# Mutations in a nanobody directed at acylphosphatase

The target was an acylphosphatase from Lactobacillales, a small enzyme that hydrolyses acyl phosphates. The site comprised one face of a helix and the strands beside it. No experimental data were used, and both the structures and the binding outcomes were computed.

Target sequence: MKNYKIIVFGTVQGVGFRYTTKAIADNMGIKGIVRNQSDGTVYIEAQGNSLLLSQFISSIKAPKNPFAKVTKIDVSEIPVKTYNDFSVTY

Starting nanobody (VHH) sequence: EVQLVESGGGVVQPGRSLRLSCAASGFTLSRSDMHWVRQAPGKGLEWIGNIFPKDFEVYNPSLKSLVTISRDDSTNTLYLQMNSLRAEDTAIYYCARGESYSAGFEYWGKGTLVTVSS

A model of the two together, with the target as the first chain:
């Protein structure tokens, strides 16, 4: 069980990226949060096993949305938390 | 037919470096999201990192300073460079192709064993 802080750079706000991220997480059974940040990035906390989280990162990098473009992803580990679901926050 | 064949494993001393290879056939490696994954004795699978098609790599944060993923498009070969090897890096190392719509890896190699022992 790992918890990753994931910062997504690119054209990722105002293009449905947070909704797409939640749909991917719900489908994979990943818990956590997603929100926009004031610097134009998207902040994600995602909790699951290491392999599942790698697949999650791959899925959000190549979204099916032609208006979104991911140019960089920063990943760091944070302490395990209690989440009820994967939610969009602000 | 899609095949992935890992090689370059063996017995190495702690502190040394090792480069693993993954020969891909039946698909164009540079158009795929390619991963390295390992399994230590008595442990679950551990993600090492991946390289996106003609784009950047993402690494497991706990391994980021020790590993580098690269590929050679002309030979359709994926590489894993491992530095400063430790006994805890003893594992079977697999390359795998990621799937864009699935939670699983559909294609895996048979793995190559790396044993770090003095």
């Amino acid at each position: 069980m790992k918890n990753y802080k994931i910062i997504v750079f690119g054209t990722v706000q105002g293009v449905g990226f947070r909704y797409t991220t939640k749909a991917i997480a719900d489908n994979m059974g990943i818990k956590g949060i997603v929100r926009n940040q004031s610097d134009g990035t998207v902040y994600i906390e995602a909790q699951g096993n290491s392999l599942l989280l790698s697949q999650f990162i791959s899925s959000i990098k190549a979204p099916k949305n032609p208006f979104a473009k991911v140019t960089k992803i920063d990943v760091s580990e944070i302490p395990v938390k209690t989440y009820n679901d994967f939610s969009v926050t602000y | 037919e899609v095949q992935l064949v890992e090689s370059g494993g063996g017995v190495v001393q702690p502190g040394r470096s090792l480069r693993l290879s993954c020969a891909a056939s039946g698909f164009t490696l540079s158009r795929s999201d390619m991963h390295w994954v390992r399994q230590a004795p008595g442990k679950g699978l551990e993600w090492i990192g991946n390289i996106f098609p003609k784009d950047f790599e993402v690494y497991n944060p706990s391994l980021k300073s020790l590993v580098t993923i690269s590929r050679d498009d002309s030979t359709n070969t994926l590489y894993l460079q491992m530095n400063s090897l430790r006994a805890e890096d003893t594992a079977i190392y697999y390359c795998a192709r990621g799937e864009s719509y699935s939670a699983g890896f559909e294609y895996w190699g048979k793995g190559t064993l790396v044993t770090v022992s003095s």

Residues are numbered sequentially along each chain, not by an antibody scheme. All mutations were in the binder, and each variant was built from and compared with the best design so far, called the reference.

Variant 1. Per the model, F56E probably impaired recognition of the target severely. In CDR2, F56 had rested against target K61 and the strand residues T71, K72 and I73, whereas the variant could not be placed reliably. Glutamate might seem suited to the lysines, but the result suggested that their aliphatic stems were better served by a ring. The starting design remained the reference.

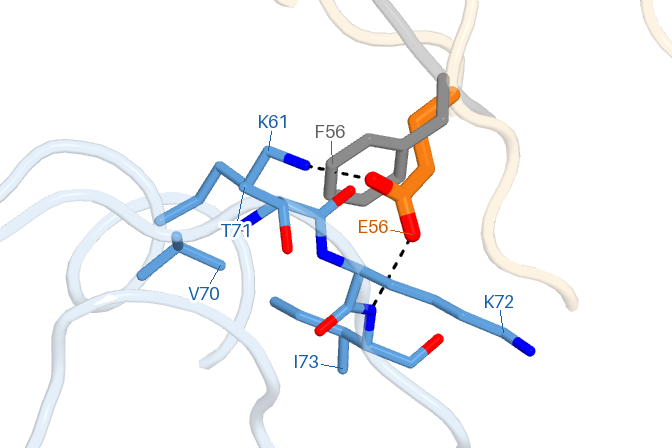
F56E beside target K61, T71, K72 and I73, with the old side chain gray, the new one orange and target residues blue. In every panel, a dashed line is a polar contact in that particular model; the text counts only contacts that most of the models share.

Variant 2. With F52L in place, the binder was predicted to fall far short of the reference. The CDR2 ring had covered I57, S58 and K61 of the target helix, and no dependable binding mode emerged with leucine. Hydrophobicity alone was apparently insufficient.

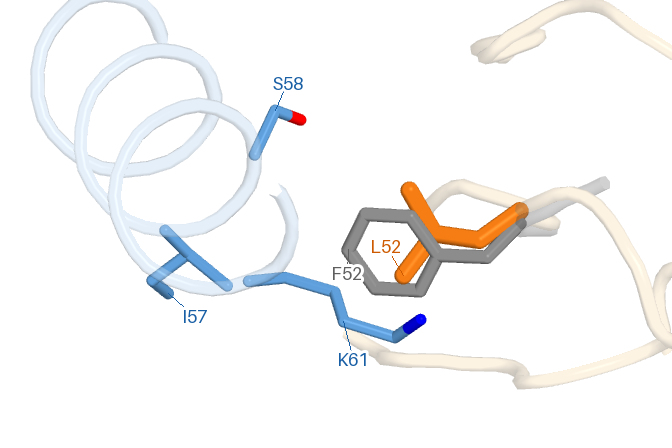
F52L overlaid on the reference pose, with target I57, S58 and K61.

Variant 3. When F56V was made, predicted binding dropped sharply. The binder's position became uncertain, but valine was probably too short to span the gap between target K61 and I73 as phenylalanine had.

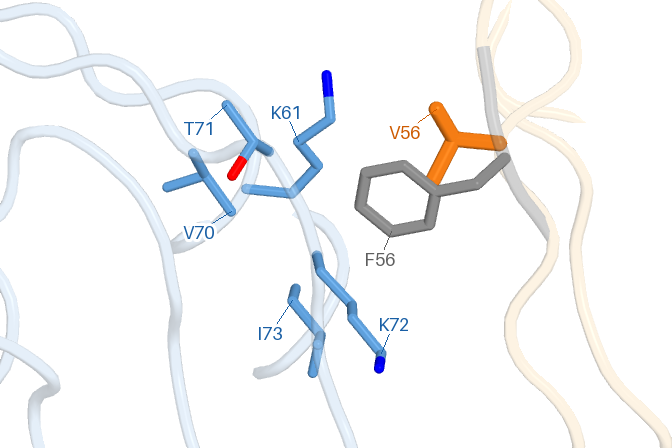
F56V overlaid on the reference pose, with target K61 and V70 to I73.

Variant 4. Once H35Q was introduced, the modelled binder held the target more loosely. H35 in CDR1 had lain against target S54 and hydrogen-bonded to target S58, while glutamine only grazed target L51 and S54. Binder W47 also lost its backbone hydrogen bond with target S50. A new hydrogen bond from binder N50 to target S58 and contact between binder F56 and target V70 evidently did not compensate.

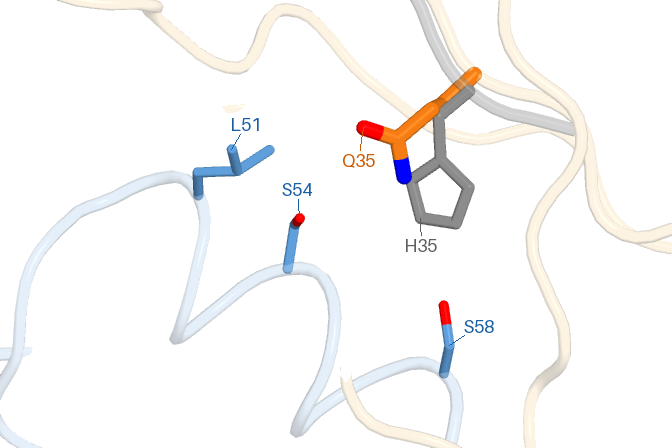
H35Q with target L51, S54 and S58.

Variant 5. The affinity of the F56L variant was estimated to be lower than that of the reference. The loss was smaller than with valine or glutamate, although again no reliable complex was obtained. Leucine may have replaced part of the ring's nonpolar bulk against the target strand without supplying its flat face.

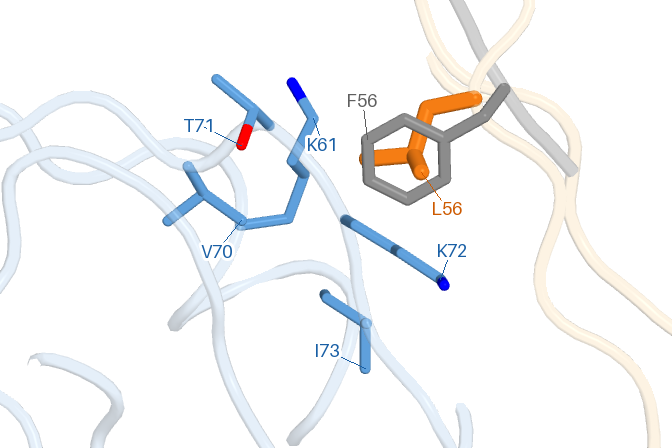
F56L with target K61 and V70 to I73.

Variant 6. According to the model, F52L/A103G probably weakened recognition greatly. A103 in CDR3 had contacted target M28 and formed a backbone hydrogen bond with target Q55, and the variant had no well-defined placement. Glycine may have loosened the loop, but F52L alone had already been very damaging, so the effect of A103G could not be separated.

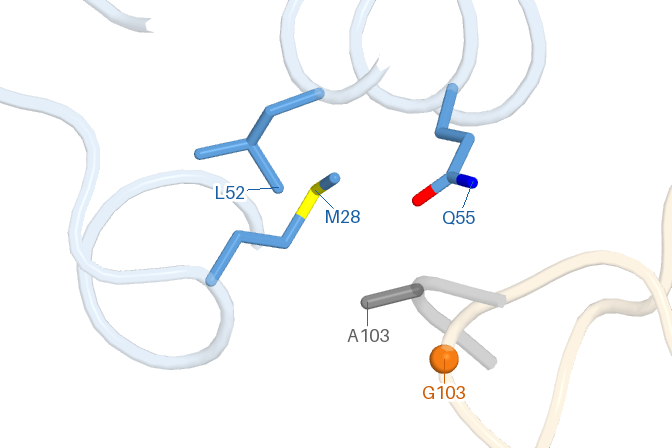
A103G overlaid on the reference pose, with target M28, L52 and Q55.

Variant 7. Carrying G104R, the binder was predicted to outbind the reference by a wide margin. Both glycine and arginine at this CDR3 position only brushed target Q55, so direct contacts did not explain the gain. Replacing a flexible glycine may have steadied the loop. This variant became the reference.

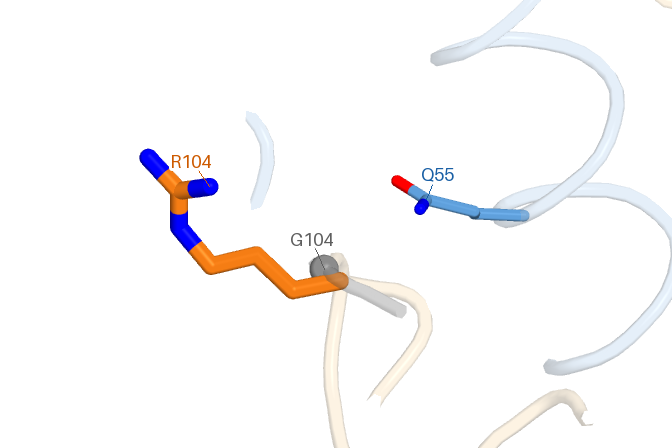
G104R with target Q55.

Variant 8. When V58W was made, computed binding fell steeply. The compact CDR2 valine had sat against target I57, and the variant found no convincing fit. The much larger indole probably lacked room between the target's helix and strand.

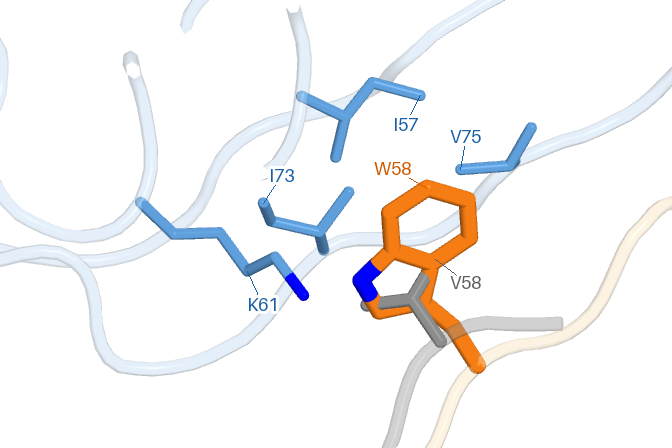
V58W with target I57, K61, I73 and V75.

Variant 9. After F52E, the binder was expected to bind far more loosely. In the reference, F52 lay against target S58 and K61, but the variant's orientation was unresolved. As at binder position 56, a possible charge pair with lysine seemed a poor exchange for aromatic packing, perhaps because burying a carboxylate is costly.

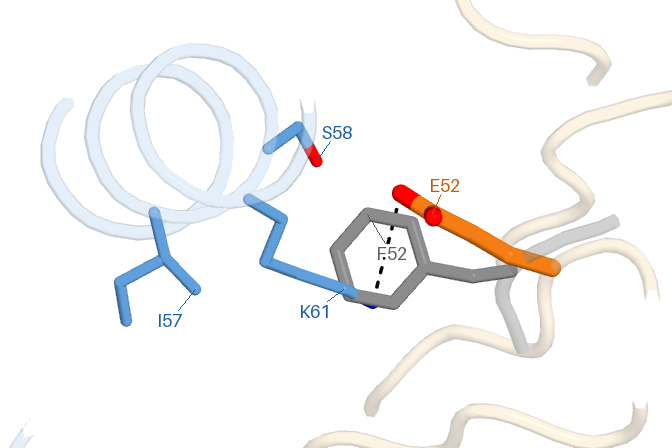
F52E with target I57, S58 and K61.

Variant 10. The estimated affinity of the F105R variant was far below that of the reference. F105 in CDR3 had leaned on L51 and Q55 of the target helix, and arginine gave no trustworthy complex. A charged group was probably unwelcome beside that leucine, which binder framework residues V37 and L45 also contacted.

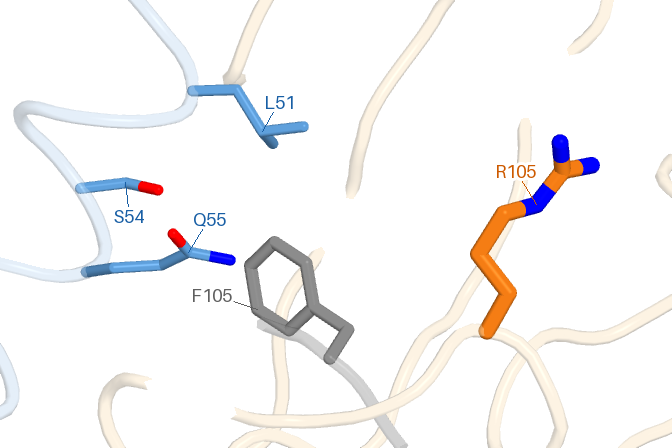
F105R overlaid on the reference pose, with target L51, S54 and Q55.

Variant 11. Per the model, F105S probably caused a large loss of recognition. Serine's contacts could not be established, but a small polar side chain would be unlikely to cover target L51. Together with the arginine result, this pointed to a need for nonpolar bulk.

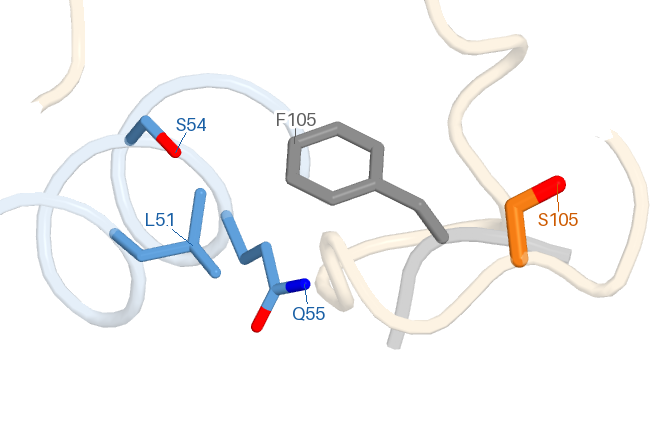
F105S overlaid on the reference pose, with target L51, S54 and Q55.

Variant 12. With F52W in place, the modelled binder appeared to underperform the reference badly. Tryptophan kept the contacts with target S58 and K61, but the reference's salt bridge between binder D55 and target K61 disappeared. The larger ring may have disturbed the arrangement around that lysine, which suggested that size mattered as well as aromaticity.

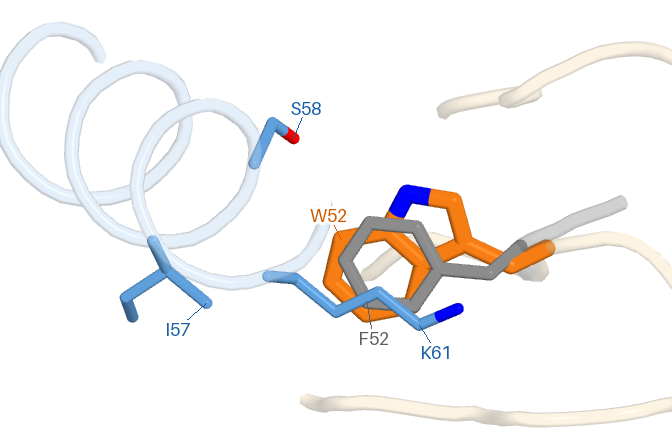
F52W with target I57, S58 and K61.

Variant 13. When H35T/R104Y was made, predicted binding went down sharply. H35 had contacted target S54 and hydrogen-bonded to target S58, while R104 had only skimmed target Q55. The variant could not be positioned with confidence. Threonine may have been too short to keep the hydrogen bond, and arginine's benefit may have been lost, but neither mutation was tested alone.

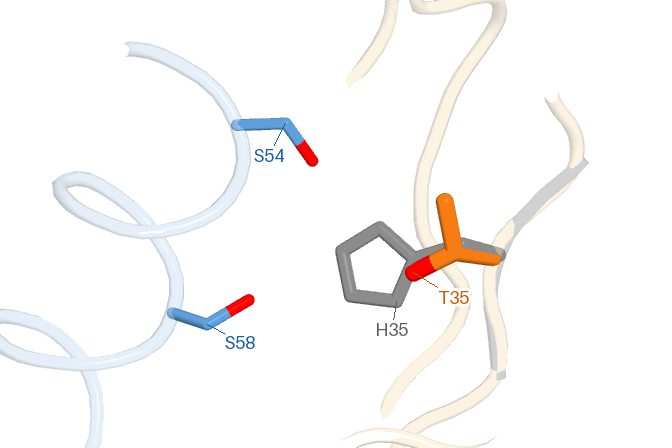
H35T with target S54 and S58.

Variant 14. Once Y101F/F105L was introduced into CDR3, the binder was predicted to hold the target more tightly. Y101 had rested against target K64, whereas F101 formed a backbone hydrogen bond with it. L105 met target L51 and Q55 only lightly, in place of phenylalanine's fuller contact. Binder A103 gained contacts with target S58 and S59, and binder H35 lost its contact with target S54. The loop may have settled differently along the helix, although neither mutation could be credited individually. Both were carried forward.

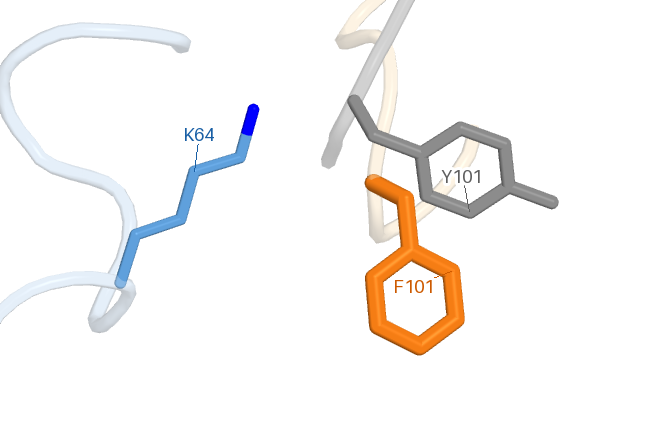
Y101F with target K64.

Variant 15. The affinity of the G98A variant was estimated to exceed that of the new reference. Neither residue at this CDR3 position touched the target consistently, so the contacts offered no explanation. As with G104R, removing a glycine may have restricted the loop to a useful shape. The mutation was kept.

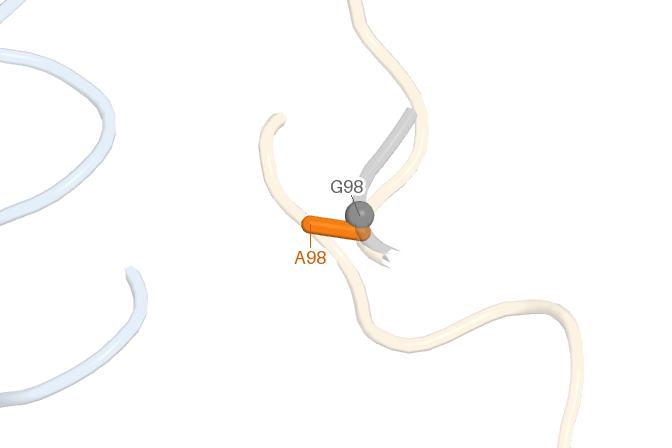
G98A, with no target residue near enough to be drawn.

Variant 16. According to the model, F52L probably impaired recognition severely in the updated reference. Leucine still reached target K61 but no longer target S58, and the salt bridge from binder D55 to target K61 was lost. Binder N50 gained a hydrogen bond to target S58, and binder F56 reached target V70. The changes in CDR3 had apparently not relaxed the need for phenylalanine, and F52 was retained.

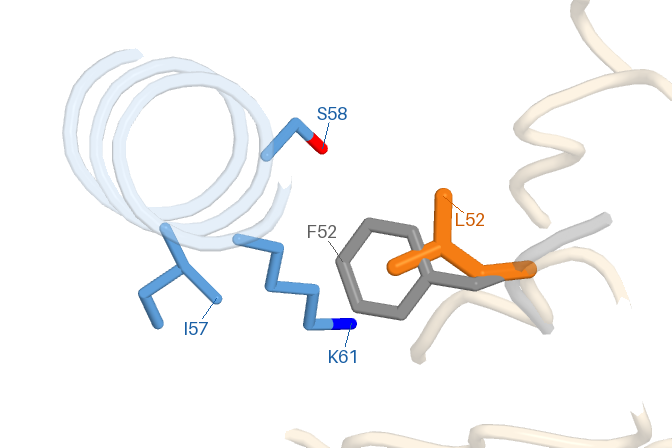
F52L with target I57, S58 and K61.

The best design was variant 15, which carried G98A/Y101F/G104R/F105L. It was predicted to bind far better than the starting design, and its interface was modelled with confidence.

Final sequence: EVQLVESGGGVVQPGRSLRLSCAASGFTLSRSDMHWVRQAPGKGLEWIGNIFPKDFEVYNPSLKSLVTISRDDSTNTLYLQMNSLRAEDTAIYYCARAESFSARLEYWGKGTLVTVSS

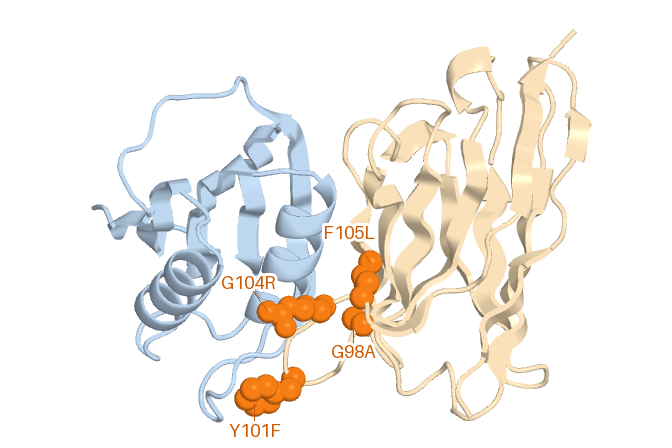
The final complex, with the target pale blue, the binder pale orange and side chains that differ from the start shown as orange spheres.

Overall, the predictions favored a binder that met target K61 with phenylalanines at positions 52 and 56 and a salt bridge from D55. They preferred histidine at binder position 35, which joined D33 in hydrogen-bonding to target S58, and a compact valine at position 58 against target I57 and V75. The binder framework, which was never varied, supplied further nonpolar contact: V37 and L45 met target L51, W47 lay across target Y4 and the helix, and P61 rested on the strands.

In CDR3, where binder S102 and A103 engaged the helix around target Q55, the predictions favored alanine at 98 and arginine at 104 over glycine, although neither made substantial contact. Position 105 suited a nonpolar residue, with leucine preferred when accompanied by F101. The changes to avoid, by these predictions, were aliphatic or acidic replacements at binder positions 52 and 56, tryptophan at 52 or 58, glutamine at 35, and arginine or serine at 105.